How does an antibody grip a surface where greasy side chains lie right beside acids and exposed backbone? That is the problem posed by this phage ABA sandwich domain-containing protein from Pseudomonadota, where the site spans strands, their connecting loops and a neighbouring helix. Covering the nonpolar parts is favourable, but any polar group that loses its water needs a new partner.

The target sequence is: MDDRELLELAAKAAGIVVQWKEDGRSFQVVRGLPFTWNPLTDDGDALRLAAGLCLNVLSSEACVVVEDEKGVECIEYFYGPEDYTSGWRRAIVRAAAAIGRAM

The starting binder is an antibody Fv: VH: QVQLQQSGPRLVRPSQTLSLTCAISGDSSFVGINVWSWIRQSPSRGLEWLGRTFSDSSIKNKYAVSVESRITVNPDTSRNQFTLQLNSVTPEDTALYYCARRNPEYSYGNVLAYWGQGTLVTVSS VL: QSALTQPASVSGSPGQSITISCTGTSSDVGAYDFVHWYQQHPDKAPKVLLYEVDKRPSGVSSRFSGSKSGNTASLTISGLQAEDQADYHCQSSYRGARSVFGGGTKLTVL

Predicted complex (target, then binder):
Amino acid sequence: MDDRELLELAAKAAGIVVQWKEDGRSFQVVRGLPFTWNPLTDDGDALRLAAGLCLNVLSSEACVVVEDEKGVECIEYFYGPEDYTSGWRRAIVRAAAAIGRAM
Amino acid sequence: QVQLQQSGPRLVRPSQTLSLTCAISGDSSFVGINVWSWIRQSPSRGLEWLGRTFSDSSIKNKYAVSVESRITVNPDTSRNQFTLQLNSVTPEDTALYYCARRNPEYSYGNVLAYWGQGTLVTVSS
Amino acid sequence: QSALTQPASVSGSPGQSITISCTGTSSDVGAYDFVHWYQQHPDKAPKVLLYEVDKRPSGVSSRFSGSKSGNTASLTISGLQAEDQADYHCQSSYRGARSVFGGGTKLTVL
Repeated sequence: MDDRELLELAAKAAGIVVQWKEDGRSFQVVRGLPFTWNPLTDDGDALRLAAGLCLNVLSSEACVVVEDEKGVECIEYFYGPEDYTSGWRRAIVRAAAAIGRAM
Repeated sequence: QVQLQQSGPRLVRPSQTLSLTCAISGDSSFVGINVWSWIRQSPSRGLEWLGRTFSDSSIKNKYAVSVESRITVNPDTSRNQFTLQLNSVTPEDTALYYCARRNPEYSYGNVLAYWGQGTLVTVSS
Repeated sequence: QSALTQPASVSGSPGQSITISCTGTSSDVGAYDFVHWYQQHPDKAPKVLLYEVDKRPSGVSSRFSGSKSGNTASLTISGLQAEDQADYHCQSSYRGARSVFGGGTKLTVL
């Protein structure tokens, strides 16, 4: 699944209508104004997505596991410490996308 | 190729502890966090998922509700092994026991891609 | 936690299509698309046939397809062949990152 599809499904889970600029940047419109929204690249968007869906984030030096109470479980493996935050964001988005796909 | 080799006693008396070991070979990757499960199979209940553990013991194990008061799964990363202990067994615990490993490429959920050969354990006096 | 419901047996003739159902609840099959199917020949360990409802591992024939509607997942085998005679098991995610299996279905090829 490519990143655009992930973001669209994650947005669906969060109740967000994601839109796309010509340069590929994703945003949401709030009260007629565009705001950047991309939990794959923005830590704040990822944290708010996880909190809004009540996701549990379990991490170690080797991987992060994101799960919910209903049976979502997404694992992202690390190849070094530089992968921690991007791995967290990706696991959160993948878990949210699985929720959105089931809606 | 990942291979799972099971070992342990095949006859256990009621009230004792059933103990099985699963050894992993062919996968020594540095990034190979392994998620391992125990499953059993009987004619009356079919396949029954018992629990899973990570090779990284800092992530909490999950167990089936039906056995959670009696089960312990312990990874042994130094030997690339993990064990099942099921306490206080009864004849109803007679089953073919499998260890299995998740394939991370199959992404979501507990997809059990690699299975051991199975160990038939009989609980009888 | 109850096993998922599968028919105990199904049968078909070579070349026909058959469908095996797997019914659960909104807490397992109905929650997400984390439903998997395993094929098990006699005296062998199960092997993954389908994952995430309808995805096929490399090497699995396109004769095997899957679907899900509400609390019921389905495995369809088209162009039935003698080698398809086996037991078929469904597995679903269940709350708290647990799993549950169906009772299994014995497929007989006539």

All structures here are computer models, and all binding effects are predicted from them rather than measured. Residues are numbered sequentially along each chain, not by an antibody scheme. Binder residues are marked heavy or light, and each variant is built on the template, the best design so far.

What happens with light S93D, which puts an acid in place of a CDR-L3 serine resting against target G71? The edit is predicted to diminish binding sharply, and the complex can no longer be modelled reliably. A plausible reason is that aspartate brings extra bulk and negative charge to a close approach on an already acidic stretch of the target.

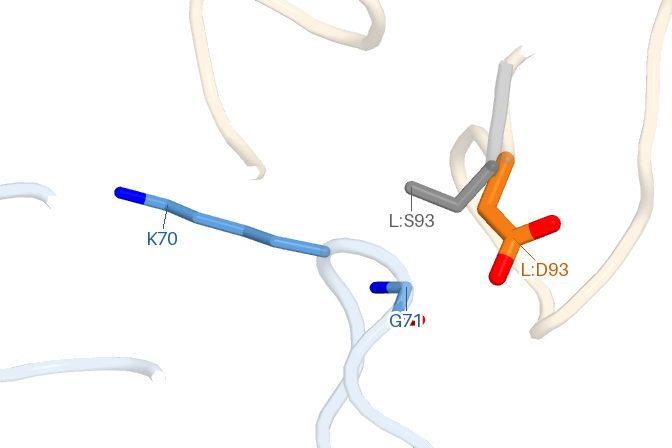
Light S93D is overlaid on the template's pose near target K70 and G71, with the old side chain gray, the new one orange and target residues blue. In every panel, a dashed line is a polar contact in that particular model; the text counts only contacts that most of the models share.

How does heavy D56Y with light Y94L fare, given that the aspartate hydrogen-bonds to target S60 and the tyrosine only grazes target K70 and G71? Predicted binding falls steeply, and no dependable pose emerges. A large ring may fit poorly beside target S60, but the two edits cannot be separated here.

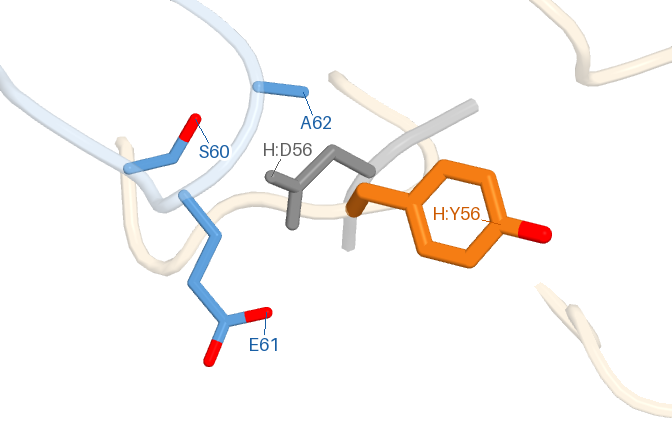
Heavy D56Y is shown with target S60, E61 and A62.

What if that same tyrosine, at the fringe of target K70 and G71, changes alone, as light Y94E? Binding is predicted to stay about the same, so the template stands. Glutamate skims the same residues, which suggests that the aromatic ring contributes little.

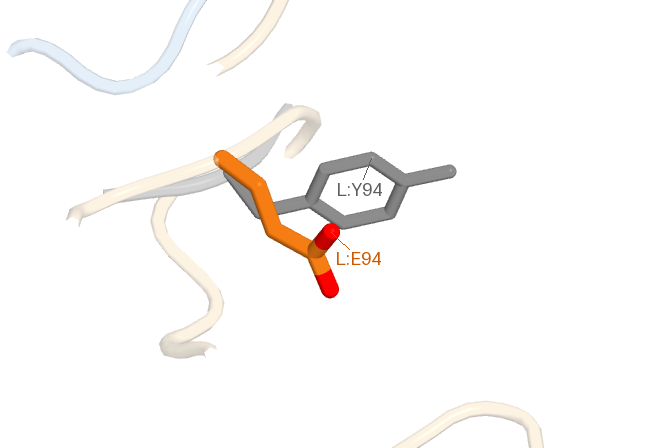
Light Y94E is shown with no target residue close enough to draw.

Heavy R52 forms a salt bridge with target E73, and light G96 shares a backbone hydrogen bond with target E69, so what follows from heavy R52H with light G96A? The pair is predicted to diminish binding greatly, leaving the binder's placement uncertain. Histidine is shorter than arginine and mostly uncharged, so a lost salt bridge is a reasonable suspect, though this variant does not isolate it.

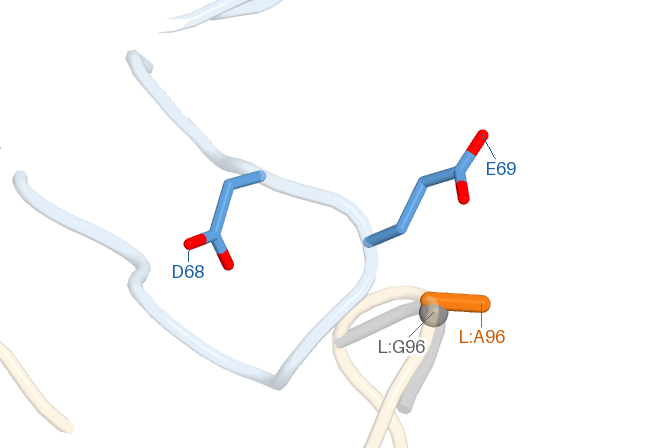
Light G96A is overlaid on the template's pose beside target D68 and E69.

What about light D33A/F34V in CDR-L1, where the aspartate just reaches target R101 and the phenylalanine lies against target G71, V72 and A98? This variant is predicted to diminish binding severely, and it yields no trustworthy structure. Valine probably cannot span strand and helix as the ring does, although removing the aspartate may also matter.

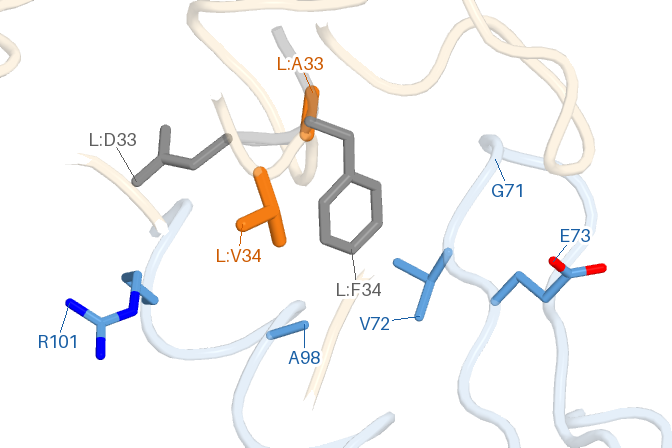
Light D33A/F34V is shown with target G71, V72, E73, A98 and R101.

What should we expect of heavy K60P with light Y94G, when the lysine has no lasting target contact and the tyrosine merely brushes target K70 and G71? Together they are predicted to boost binding greatly, and this variant becomes the template. The proline makes no steady contact either, and the glycine only skirts target E69, K70 and G71. The gains appear nearby: heavy I59 meets target V65, heavy K62 pairs with target E73, and light S93 hydrogen-bonds to the backbone of target G71. Proline restricts a backbone and glycine frees it, so the loops may settle differently, but neither edit can claim the credit alone.

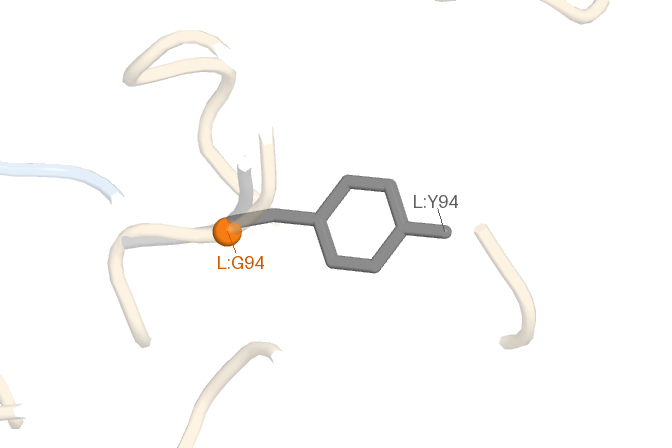
Light Y94G appears without any target residue in drawing range.

What does heavy R52E do, reversing the charge of the arginine paired with target E73? It is predicted to diminish binding. The new glutamate sits close to that acid, and hydrogen bonds disappear between heavy R102 and the target E73 backbone and between heavy S107 and target R94. Repulsion is the likely cause, with effects that seem to spread into CDR-H3.

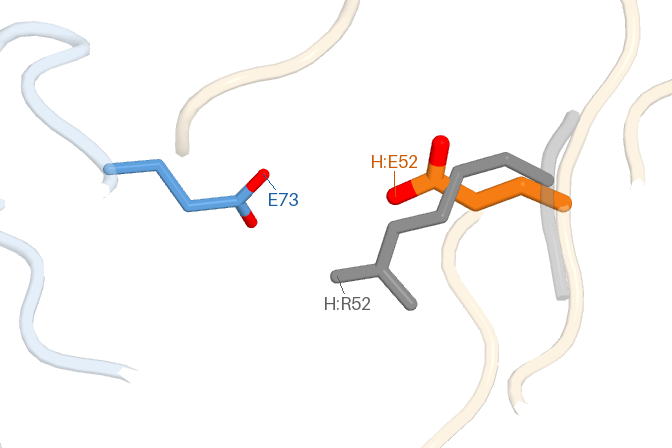
Heavy R52E is shown facing target E73.

How about heavy G32P/I33V in CDR-H1, where the glycine has no regular partner and the isoleucine leans on target C63 and Y77? The variant is predicted to boost binding, and both edits enter the template. Proline now nestles against target A62, Y77 and Y79, while valine covers target A62, C63 and Y77. Heavy P104 also meets target Y77, among other gains, although heavy K62 loses its salt bridge. Proline's nonpolar ring suits aromatic surfaces, which may explain the result, but the valine could contribute too.

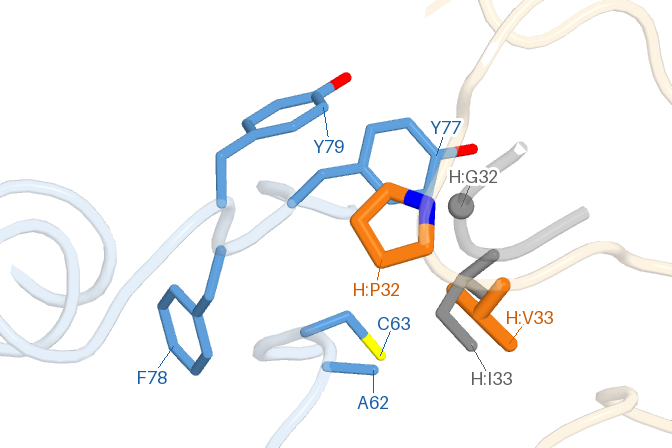
Heavy G32P/I33V is shown among target A62, C63, Y77, F78 and Y79.

What if heavy P32G takes that proline off target A62, Y77 and Y79, while light Y32M replaces a tyrosine that hydrogen-bonds to target D68 and contacts target K70, G71, V72, I99 and A102? The combination is predicted to diminish binding heavily. Neither new residue holds a stable contact, heavy Y108 leaves target A98, and light F34 leaves target G71. Flexible methionine seems a poor substitute for a broad ring with a hydroxyl, though the missing proline may share the blame.

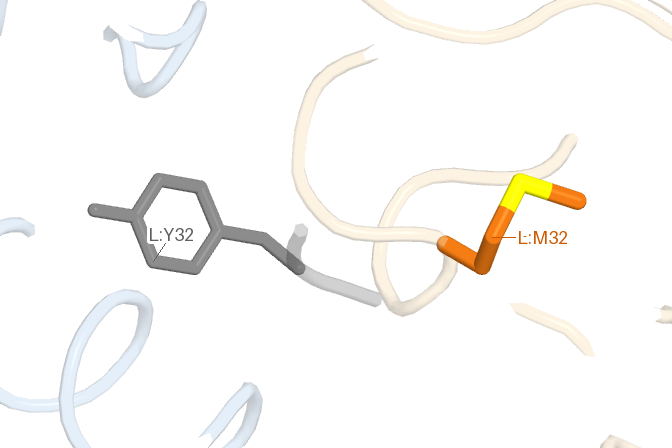
Light Y32M is shown with the template overlaid on the new pose and no target residue near enough to draw.

What comes of heavy P32W with light S93T, enlarging both the proline beside the target's tyrosines and the serine bonded to the backbone of target G71? A large loss of binding is predicted. Tryptophan keeps only target A62, and threonine touches target G71 without the hydrogen bond. Light E52 gains a salt bridge to target R101, but heavy F54, I59 and R102 each lose packing on the strands. Both positions may simply favour compact side chains.

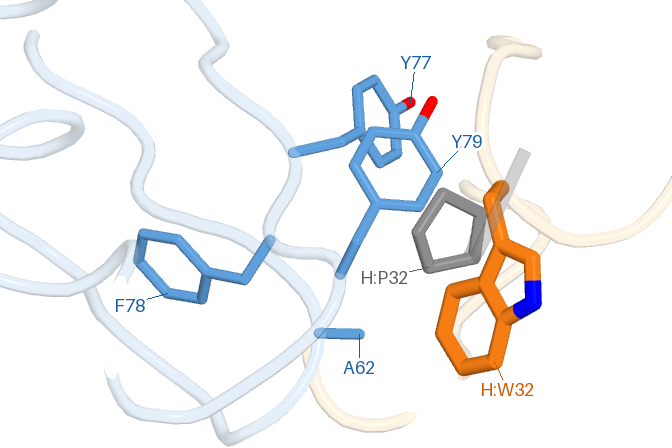
Heavy P32W is shown with target A62, Y77, F78 and Y79.

Where does heavy I59V with light G96R lead, when the isoleucine covers target L58, S59, C63 and V65 and the glycine bonds to the backbone of target E69? Predicted binding is essentially unchanged, and the template stays. Valine only grazes target L58 and V65, whereas arginine keeps the backbone bond and adds packing and a salt bridge with target E69. Elsewhere, heavy K62 regains target E73 and heavy D56 releases target S60. Gains and losses may cancel, or each may be small.

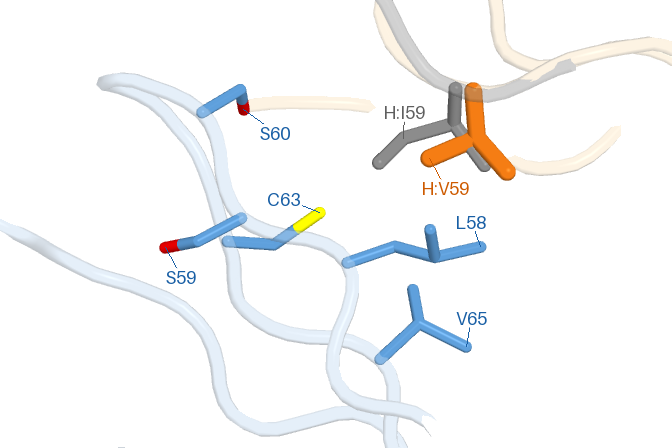
Heavy I59V is shown with target L58, S59, S60, C63 and V65.

Heavy V31 hardly reaches target Y79, and light A97 sits against target G71 and E73, so how does heavy V31I with light A97L turn out? It is predicted to diminish binding sharply. Isoleucine picks up target Y77, and leucine stays on target E73, adding a hydrogen bond involving backbone but losing target G71. Heavy R102 also slips off target I75. Crowding by leucine is possible, but these contacts do not explain so large a drop.

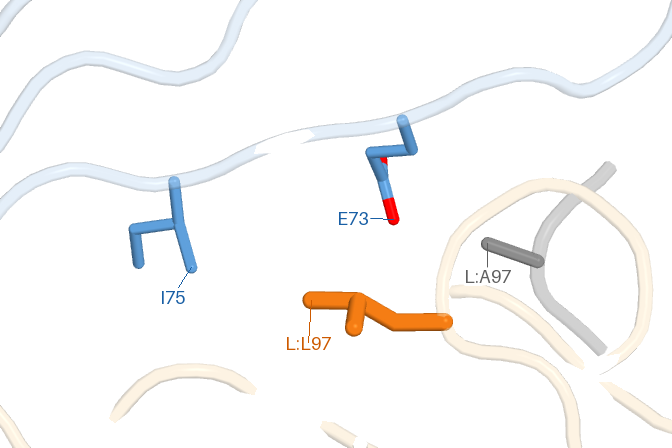
Light A97L is shown near target E73 and I75, with the template overlaid on the new pose.

What of heavy F30L/P32E, which changes a phenylalanine at the edge of target Y79 and the proline lying on target A62, Y77 and Y79? These edits are predicted to diminish binding. Neither replacement stays in touch with the target, although heavy K62 again pairs with target E73. Glutamate probably prefers water to this nonpolar patch, while the leucine's share is unknown.

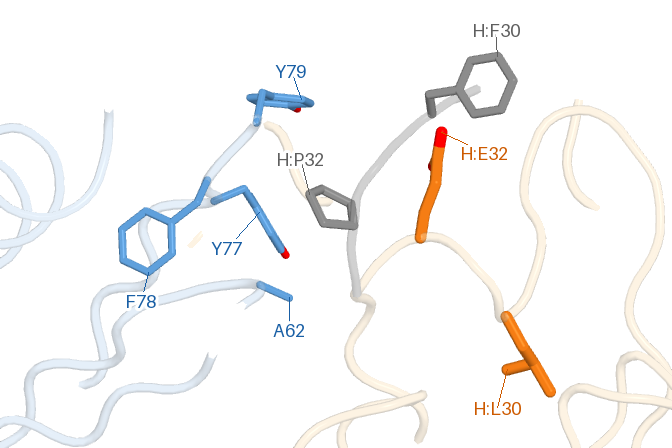
Heavy F30L/P32E is shown with target A62, Y77, F78 and Y79.

And if that phenylalanine, with its faint contact to target Y79, changes alone, as heavy F30R? The edit is predicted to boost binding and is carried into the template. Arginine itself still scarcely meets target Y79. However, heavy V31 now rests on target Y77, heavy R102 hydrogen-bonds to that tyrosine, and heavy G109 pairs backbones with target E73, while contacts to target S59 and S60 are lost. The benefit looks indirect, perhaps arising from a shifted loop or from added positive charge near an acidic target.

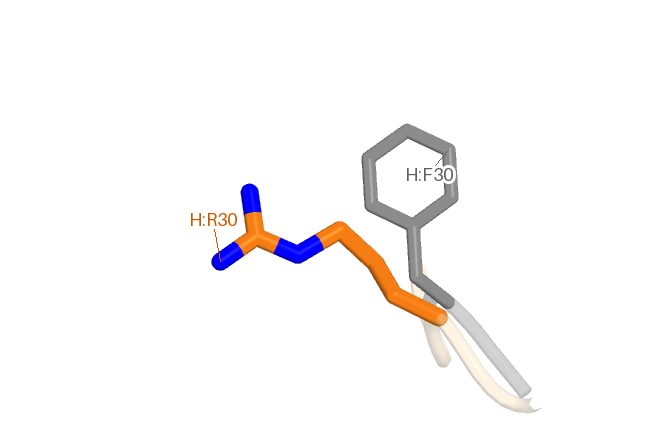
Heavy F30R is shown with no target residue within drawing distance.

What does light G96R do by itself, at the glycine whose backbone bonds to target E69? It is predicted to leave binding about level, and it is not kept. Arginine preserves that bond and lies against target E69, which also gains a salt bridge from light R95, while light S93 loses its packing on target G71. The position apparently does not need glycine, which points toward heavy R52H as the likelier trouble in the earlier pairing with light G96A.

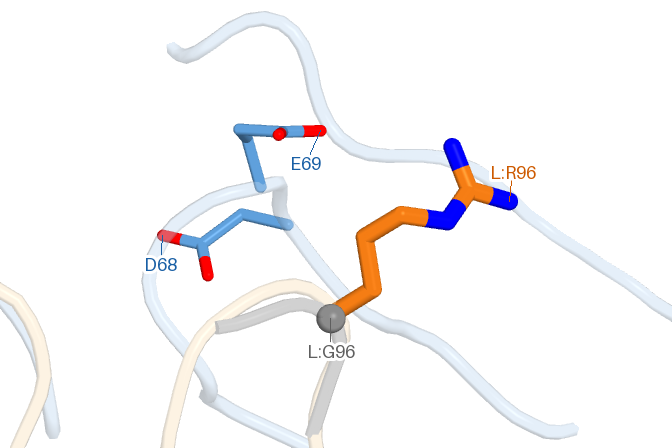
Light G96R is shown beside target D68 and E69.

The best design of the series carries heavy F30R/G32P/I33V/K60P and light Y94G. Its interface is modelled with confidence, and it is predicted to bind far better than the start.

Its sequence is: VH: QVQLQQSGPRLVRPSQTLSLTCAISGDSSRVPVNVWSWIRQSPSRGLEWLGRTFSDSSIPNKYAVSVESRITVNPDTSRNQFTLQLNSVTPEDTALYYCARRNPEYSYGNVLAYWGQGTLVTVSS VL: QSALTQPASVSGSPGQSITISCTGTSSDVGAYDFVHWYQQHPDKAPKVLLYEVDKRPSGVSSRFSGSKSGNTASLTISGLQAEDQADYHCQSSGRGARSVFGGGTKLTVL

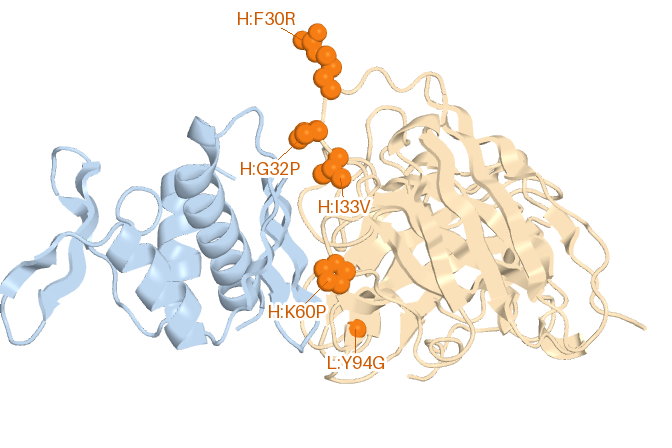
The whole final complex is shown with the target pale blue, the binder pale orange and the side chains that differ from the start as orange spheres.

So what does this target want from a binder? The predictions favour compact nonpolar side chains, heavy P32 and V33, on the patch around target A62 and Y77, with heavy F54 and I59 covering target C63 and V65. They favour a positive charge at heavy 52 opposite target E73, and arginine over phenylalanine at heavy 30. Aromatic rings at light Y32, light F34 and heavy Y108 bridge strand and helix, while small residues at light S93 and A97 sit close to target G71. Heavy G109 and light G96 satisfy exposed target backbone, and heavy P60 with light G94 seems to help indirectly.

The predictions argue against acids at heavy 52 and light 93. Less certainly, because those edits come in pairs, they also argue against removing light Y32 or F34, replacing heavy P32, or adding bulk at heavy 56, light 93 or light 97.